Residue changes in a minibinder against complement C1q-like protein 4

The target is complement C1q-like protein 4 from Saccostrea, and the binder is a 72-residue minibinder.

Target sequence: MTSGEVADHSDNFGQFILTLEERVNALEIELTSLKSKLNEENAIRKCECINPVLKKDPQAKNVMADSNRHKKFLIVPTSTDGDKVAFYGYVSGDEFASGRQHIVDFDVIQTNIGNGFHTLSGMFIAPHPGLYVFTWVIQSTWTGIVYTQLMRNSEVVGEVVSDSTHTNEFHSATGIVVTQLNQGDEVYVRRNPNQPSSGHIISRDGYRSSFSGWKI

Starting binder sequence, the first template: PNDKQLDAGMDIDSKLDGAEKRAVALAEALEDGDEEDSADDIEIALDRLLDKFYDIQAEFRALVADIRESNQ

Modelled complex:
Amino acid sequence: MTSGEVADHSDNFGQFILTLEERVNALEIELTSLKSKLNEENAIRKCECINPVLKKDPQAKNVMADSNRHKKFLIVPTSTDGDKVAFYGYVSGDEFASGRQHIVDFDVIQTNIGNGFHTLSGMFIAPHPGLYVFTWVIQSTWTGIVYTQLMRNSEVVGEVVSDSTHTNEFHSATGIVVTQLNQGDEVYVRRNPNQPSSGHIISRDGYRSSFSGWKI
Amino acid sequence: PNDKQLDAGMDIDSKLDGAEKRAVALAEALEDGDEEDSADDIEIALDRLLDKFYDIQAEFRALVADIRESNQ
């Protein structure tokens, strides 16, 4: 098509960009609101911690915070199969390999036996002590290099690099770690903050960047 | 628009879809209001989502600037 269609294409693209702007602005408002709500909730918690009469109770969790006749069927104690723990998830789309985001966002969960993987934080929190296996796959493509670490709490327990610098081919790197965990230990994949990652963590149909783990 | 601008716009669109979905999930978690132990997870998730949002915002502004440059 000639100059007329180019102008129509530019008009359609212009509308797409305006729509993106509206979504960015709306999301900023929503996130600001969530941050304000969270800050209010945290201020209430600090007041409870200072006042001994309102002492915090890890076992009594949340009943006081839930002042409504909210349905409690979501608190089903039988979501686990005994002592079994296993999870598998992947990144739904490409992410930057650098920037402020350190924790890799495995936002699609397909397996979460034992409910140890917390999709909101991107962390596995061990529901039981024991010996665990973790594996993660990081995809990269030309002009990118992605350094990642498996963290156990504050300790680095595994590292891989997926290096596509000076090539236009897809590469994948797989890490595997076997480690003992205590109940409540946090395990997650992060970008190595001490290495110069560039490009993207690639995650598309056919070559997902993924994170899995299970208790032996 | 050139191929790079189209690709950048589609990339922003996809990242906005993910961030919007995460914002809804966080809003629901805050309204549930029944787990003091989960407050750390919500805070971590919200801080991470804010970081992703600022990256999306910067990417969008760079795209707009590039489009304006192309129209000169």

All structures and all judgments of binding below were produced by computer prediction, and none was measured.

1. The first variant carried two mutations in the binder's first helix, A to E at position 19 and L to A at position 30. In the template, A19 only grazed target L27, while L30 lay against target K37 and L38. The variant was far inferior by the score, and the template was kept. The model did not settle on a dependable placement for it, so no new contacts can be read. One plausible factor is the loss of nonpolar surface at position 30, where alanine is much smaller than leucine, but the effect of E19 was not separated from it.

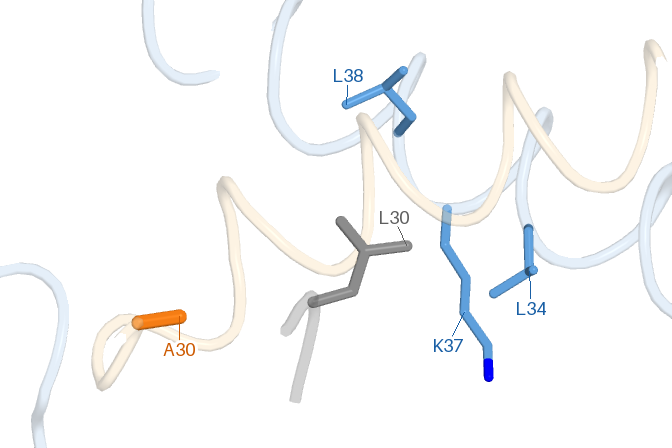
L30A, with the old side chain in gray, the new one in orange and target residues L34, K37 and L38 in blue, the variant being laid onto the earlier design's pose. Here and below, any dashes link polar atoms that lie close in one sampled model; only those that persist from model to model count as bonds in the text.

2. The next variant combined P to Y at position 1, in the loop before the first helix, with L to E at position 63 in the second helix. P1 touched target F13, and L63 made slight contact with target I17. This pair was computed to be strongly unfavorable, so the template stayed. Again no reliable arrangement emerged from the prediction. Glutamate brings a charge close to nonpolar I17, which may have hurt, though the share of each mutation is unknown.

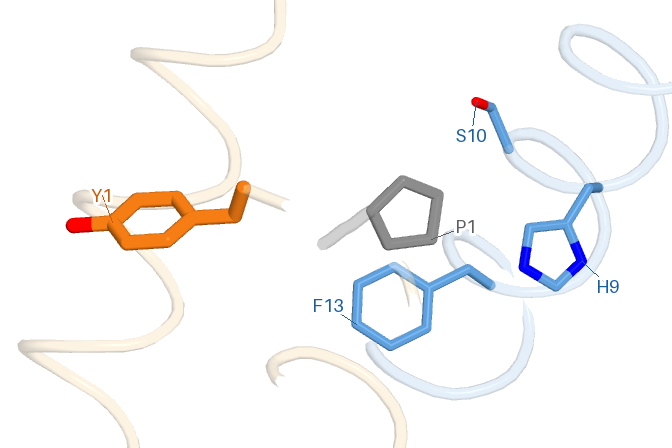
P1Y beside target residues H9, S10 and F13, with the variant laid onto the earlier design's pose.

3. Here D became Q at position 34, in the loop between the helices, and D became I at position 47 in the second helix. D34 had no lasting contact with the target, whereas D47 formed a salt bridge with target K35. The score was essentially unchanged, and the template was retained. Q34 came only lightly against target E41, and I47 had no lasting contact. Elsewhere, R48 lost a hydrogen bond to the backbone of target L120, and E59 moved off target F96. The salt bridge to K35 probably contributed little, unless Q34 made up for its loss.

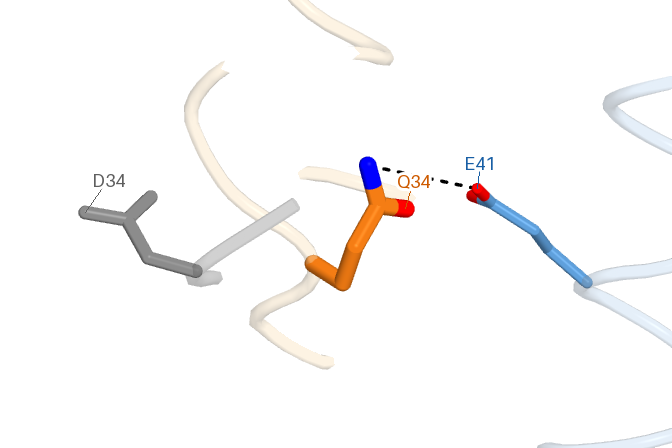
D34Q near target residue E41, with the old binder laid onto the new pose.

4. This variant changed G to R at position 18 in the first helix and R to N at position 48 in the second. G18 had no lasting contact. R48 paired with target D105, lay against D105 and S121, and hydrogen-bonded to the backbone of L120 and S121. The variant was superior by the score and became the new template. R18 formed salt bridges with target E95 and D107 and hydrogen bonds to S92 and to the backbone of D105. N48 gave up its salt bridge but hydrogen-bonded to D105 and to the backbone of I103. A positive charge at position 18 suits this acidic patch, which may explain the gain, although N48 could have helped too.

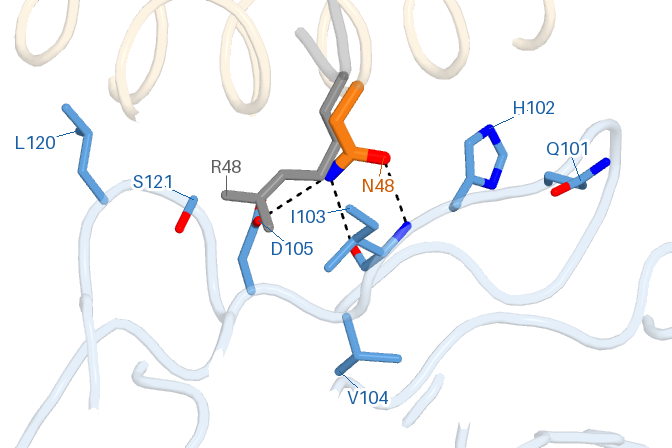
R48N with target residues Q101, H102, I103, V104, D105, L120 and S121.

5. Two first-helix residues were enlarged together, M to Y at position 10 and L to W at position 16. M10 lay against target F16, and L16 against R23 and V24. The result was far inferior by the score, and the template did not change. W16 kept its old neighbors and added L27, but Y10 hardly met F16. Also lost were a hydrogen bond from D11 to target H200 and contacts of L30 with L38 and of F60 with V24. The larger aromatic side chains may have been too bulky for their places, but the contacts alone do not account for so large a drop.

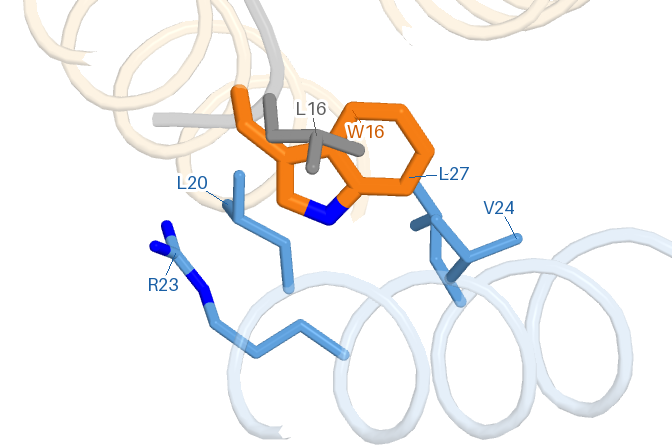
L16W with target residues L20, R23, V24 and L27.

6. In this variant E became K at position 20 in the first helix and A became I at position 39, near the start of the second. E20 formed a salt bridge with target R23, and A39 brushed against L38, N42 and R45. The change was computed to be neutral, and the template was kept. K20 turned to the opposite partner, pairing with target E30, while I39 rested on R45. Binder D40 gained a salt bridge with R45, but K52 lost one with D105. Position 20 probably tolerates either charge because the target offers both R23 and E30 nearby.

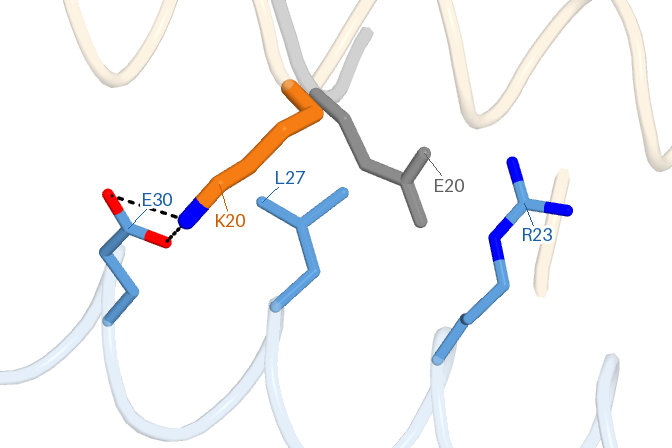
E20K with target residues R23, L27 and E30.

7. Two leucines were replaced by polar residues, L to H at position 16 in the first helix and L to D at position 46 in the second. L16 covered target R23 and V24, and L46 covered L34 and K35. The pair was computed to be strongly unfavorable and was not carried forward. The prediction gave no trustworthy placement, so the new contacts are unknown. Histidine and aspartate are poor substitutes for leucine against nonpolar V24 and L34, which is the likely reason, though the two effects cannot be told apart.

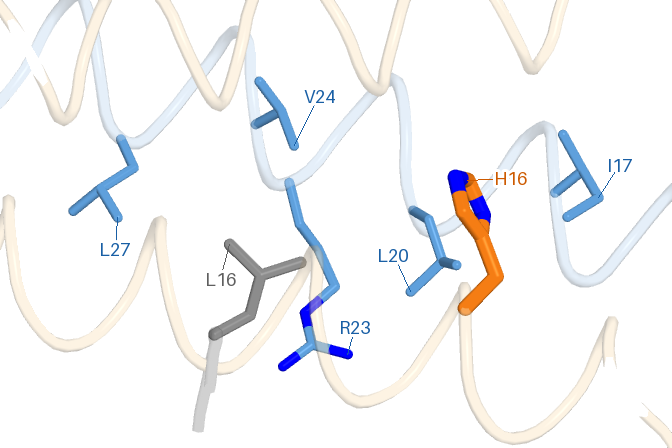
L16H with target residues I17, L20, R23, V24 and L27, the variant being laid onto the earlier design's pose.

8. Both mutations here fell on first-helix arginines, R to K at position 18 and R to Y at position 22. R18 held target S92, E95, D107 and the backbone of D105, as described above. R22 formed a salt bridge with D105 and a hydrogen bond to the backbone of L120. This variant was far inferior by the score, leaving the template in place. K18 still paired with D107 and now with D105, but lost S92 and E95. Y22 kept the hydrogen bond to L120 and lay against that residue, without the salt bridge. Tyrosine lacks arginine's positive charge, a likely handicap beside D105, but K18 may share the blame.

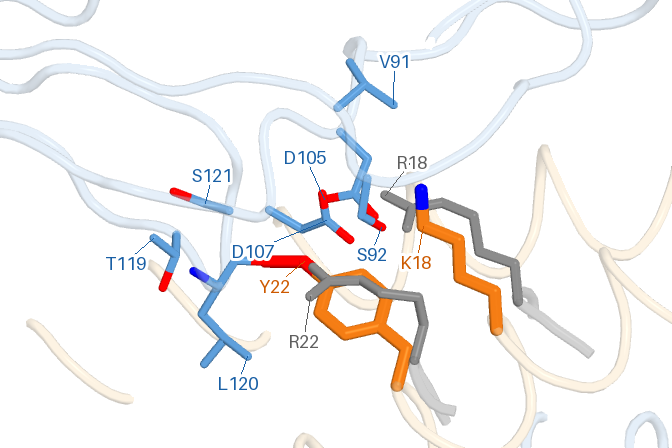
R18K and R22Y with target residues V91, S92, D105, D107, T119, L120 and S121.

9. Two aspartates were introduced one turn apart in the second helix, Y to D at position 54 and A to D at position 58. Y54 only skimmed target R100, and A58 had no lasting contact. The variant was computed to be favorable and became the template. D54 and D58 both formed salt bridges with R100. Some contacts went the other way, including the hydrogen bond from R22 to the backbone of L120 and the contact of F60 with V24. Negative charge beside a target arginine is the probable source of the gain, with the two aspartates untested singly.

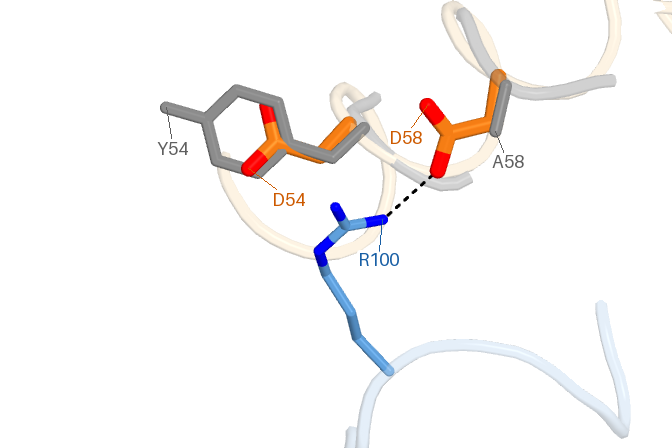
Y54D and A58D with target residue R100.

10. The second helix was changed at two nonpolar positions, I to P at 56 and L to I at 63. I56 lay against target F96, and L63 against I17. The outcome was far inferior by the score, and the template stood. Neither new residue kept a lasting contact. D17 also lost its salt bridge with target R23, and D11 its hydrogen bond to H200, while Q57 gained a hydrogen bond to E28. Proline tends to disrupt a helix when placed within it, which probably explains much of the damage, though I63 was changed at the same time.

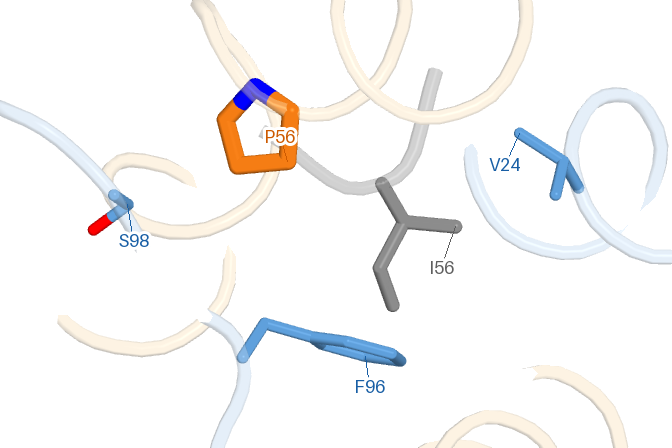
I56P with target residues V24, F96 and S98.

11. Here A became K at position 45 and K became H at position 52, both in the second helix. A45 lay against target L120. K52 formed a salt bridge with E95, touched H102 and hydrogen-bonded to the backbone of I103. The variant was computed to be strongly unfavorable, and the template was kept. K45 still met L120, while H52 hydrogen-bonded to Q101 and lost its earlier partners. R18 also lost its hydrogen bond to S92. Histidine usually carries less positive charge than lysine, so it may serve E95 poorly, but K45 could also have contributed.

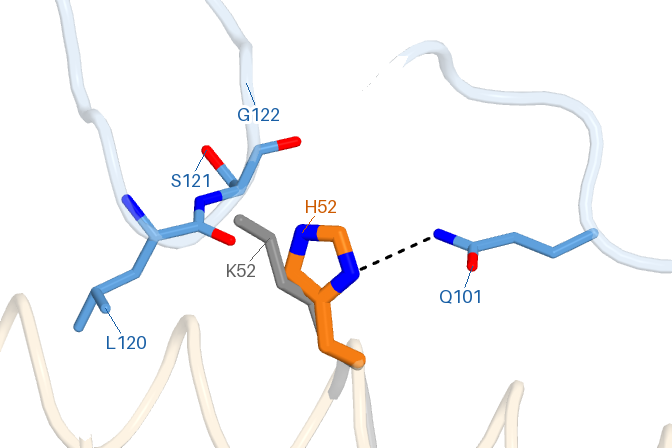
K52H with target residues Q101, L120, S121 and G122, the old binder being laid onto the new pose.

12. Position 52 was changed again, this time K to L, together with I to V at position 56. The template contacts were those already given: K52 with E95, H102 and the backbone of I103, and I56 with F96. The variant was inferior by the score, and the template was retained. L52 made only passing contact with Q101, and V56 shifted to a faint contact with V24. Leucine cannot form a salt bridge with E95, a likely cost, and the smaller valine also left F96 uncovered.

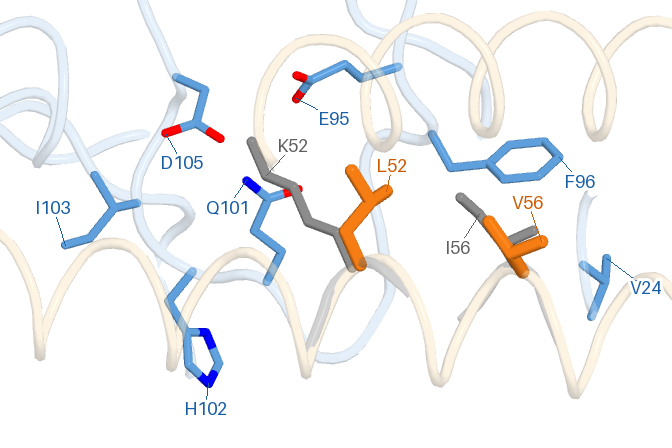
K52L and I56V with target residues V24, E95, F96, Q101, H102, I103 and D105.

13. This variant joined A to L at position 39 with Q to N at position 57, both in the second helix. A39 brushed target R45, and Q57 lightly met V24 and E28. It was superior by the score and became the new template. L39 lay against E41 and R45, and N57 settled on V24. D40 gained a salt bridge with R45, whereas D54 lost its own with R100. Leucine offers more surface than alanine, which may have helped. Yet the similarly large I39 brought no gain when paired with K20, so size alone is not a full explanation.

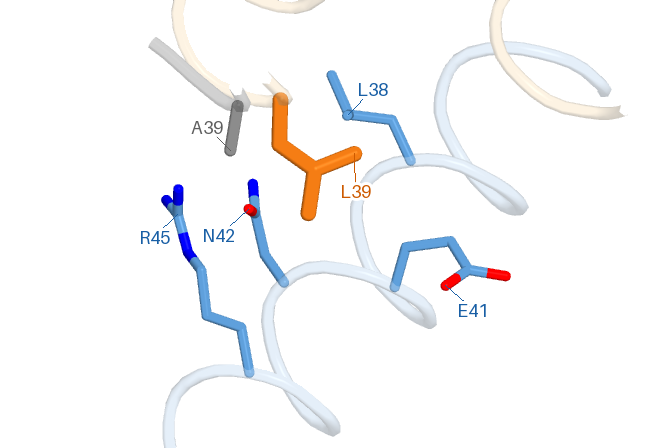
A39L with target residues L38, E41, N42 and R45.

14. Two second-helix residues were altered, D to N at position 41 and L to P at position 46. D41 touched target H118 and hydrogen-bonded to it, and L46 covered L34, K35 and L38. The pair was computed to be strongly unfavorable, so the template remained. N41 still met H118 but without the hydrogen bond, and P46 reached only L38. M10 also lost F16. Proline's poor fit within a helix is the likelier cause, although N41 was not tested apart from it.

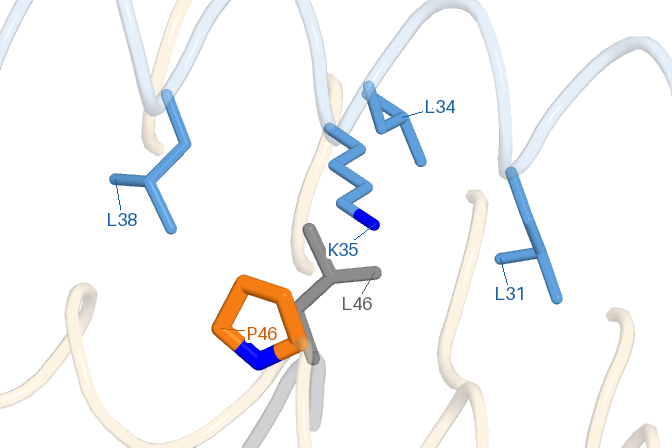
L46P with target residues L31, L34, K35 and L38.

15. In this case K became L at position 15 in the first helix, and L became Y at position 39 in the second. K15 lay against target E95 and F96 and hydrogen-bonded to H200, while L39 rested on E41 and R45. The score was effectively level, and the template was not replaced. L15 kept E95 and F96 but not the hydrogen bond, and Y39 kept both of its neighbors. D40 lost its salt bridge with R45, and D11 no longer sat close to the like-charged D94. The largely preserved contacts are consistent with the level score.

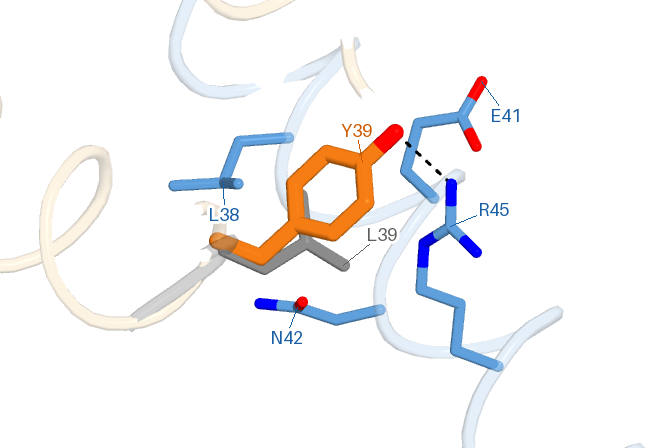
L39Y with target residues L38, E41, N42 and R45.

16. Two conservative mutations were made in the second helix, D to E at position 54 and I to L at position 56. D54 lay against target R100, and I56 against F96. The variant was inferior by the score, and the template was kept. Both new residues held the same neighbors, but N57 lost V24 and R61 lost its salt bridge with target E21. Those losses may have contributed, though the direct contacts do not show why such similar residues did worse.

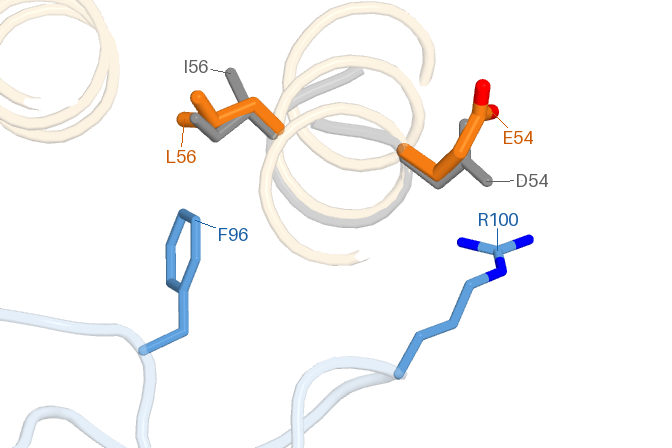
D54E and I56L with target residues F96 and R100.

The best design overall was the variant of paragraph 13, computed to be far superior to the starting design. It carries G18R, A39L, R48N, Y54D, Q57N and A58D.

Final binder sequence: PNDKQLDAGMDIDSKLDRAEKRAVALAEALEDGDEEDSLDDIEIALDNLLDKFDDINDEFRALVADIRESNQ

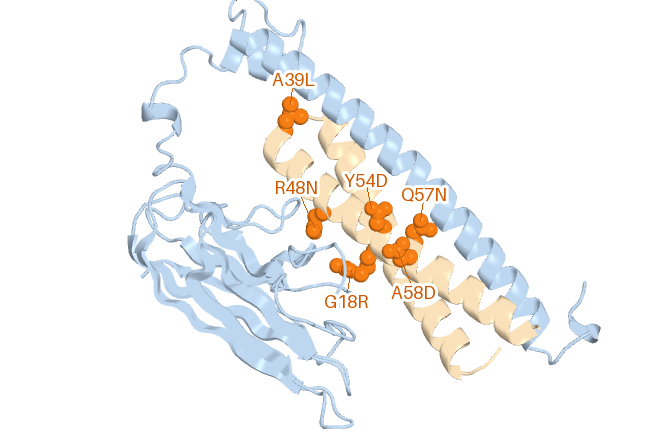
The whole final complex, with the target in pale blue, the binder in pale orange and the side chains that differ from the start as orange spheres.

What this target wants from a binder

The predictions favor a two-helix binder that matches a nonpolar stripe and several charged patches on the target. Along the stripe, binder L16, L30, L46, F53 and F60 cover target residues such as L20, V24, L27, L31, L34 and L38. Leucine is the safest choice at 16 and 46: every replacement tried there scored far worse, though always beside a second mutation. Isoleucine at 56 faces F96, and proline, valine and leucine there all accompanied losses.

Around the stripe, charge matters. Arginine at 18 and 22 and lysine at 52 suit the acidic group E95, D105 and D107, and variants that changed these residues did worse. Aspartates at 54 and 58 suit R100, and the longer glutamate at 54 brought no benefit. Asparagine at 48 and 57 and leucine at 39 belong to favorable pairs, so their separate worth is unproven.

Some positions look forgiving. Exchanges at 15, 20, 34 and 47 left the score about level, as did tyrosine in place of leucine at 39. The predictions advise against proline within the second helix, polar residues in place of the leucines at 16 and 46, and the loss of positive charge facing the acidic group. Because mutations were always made in pairs, these lessons are best treated as leads to test one at a time.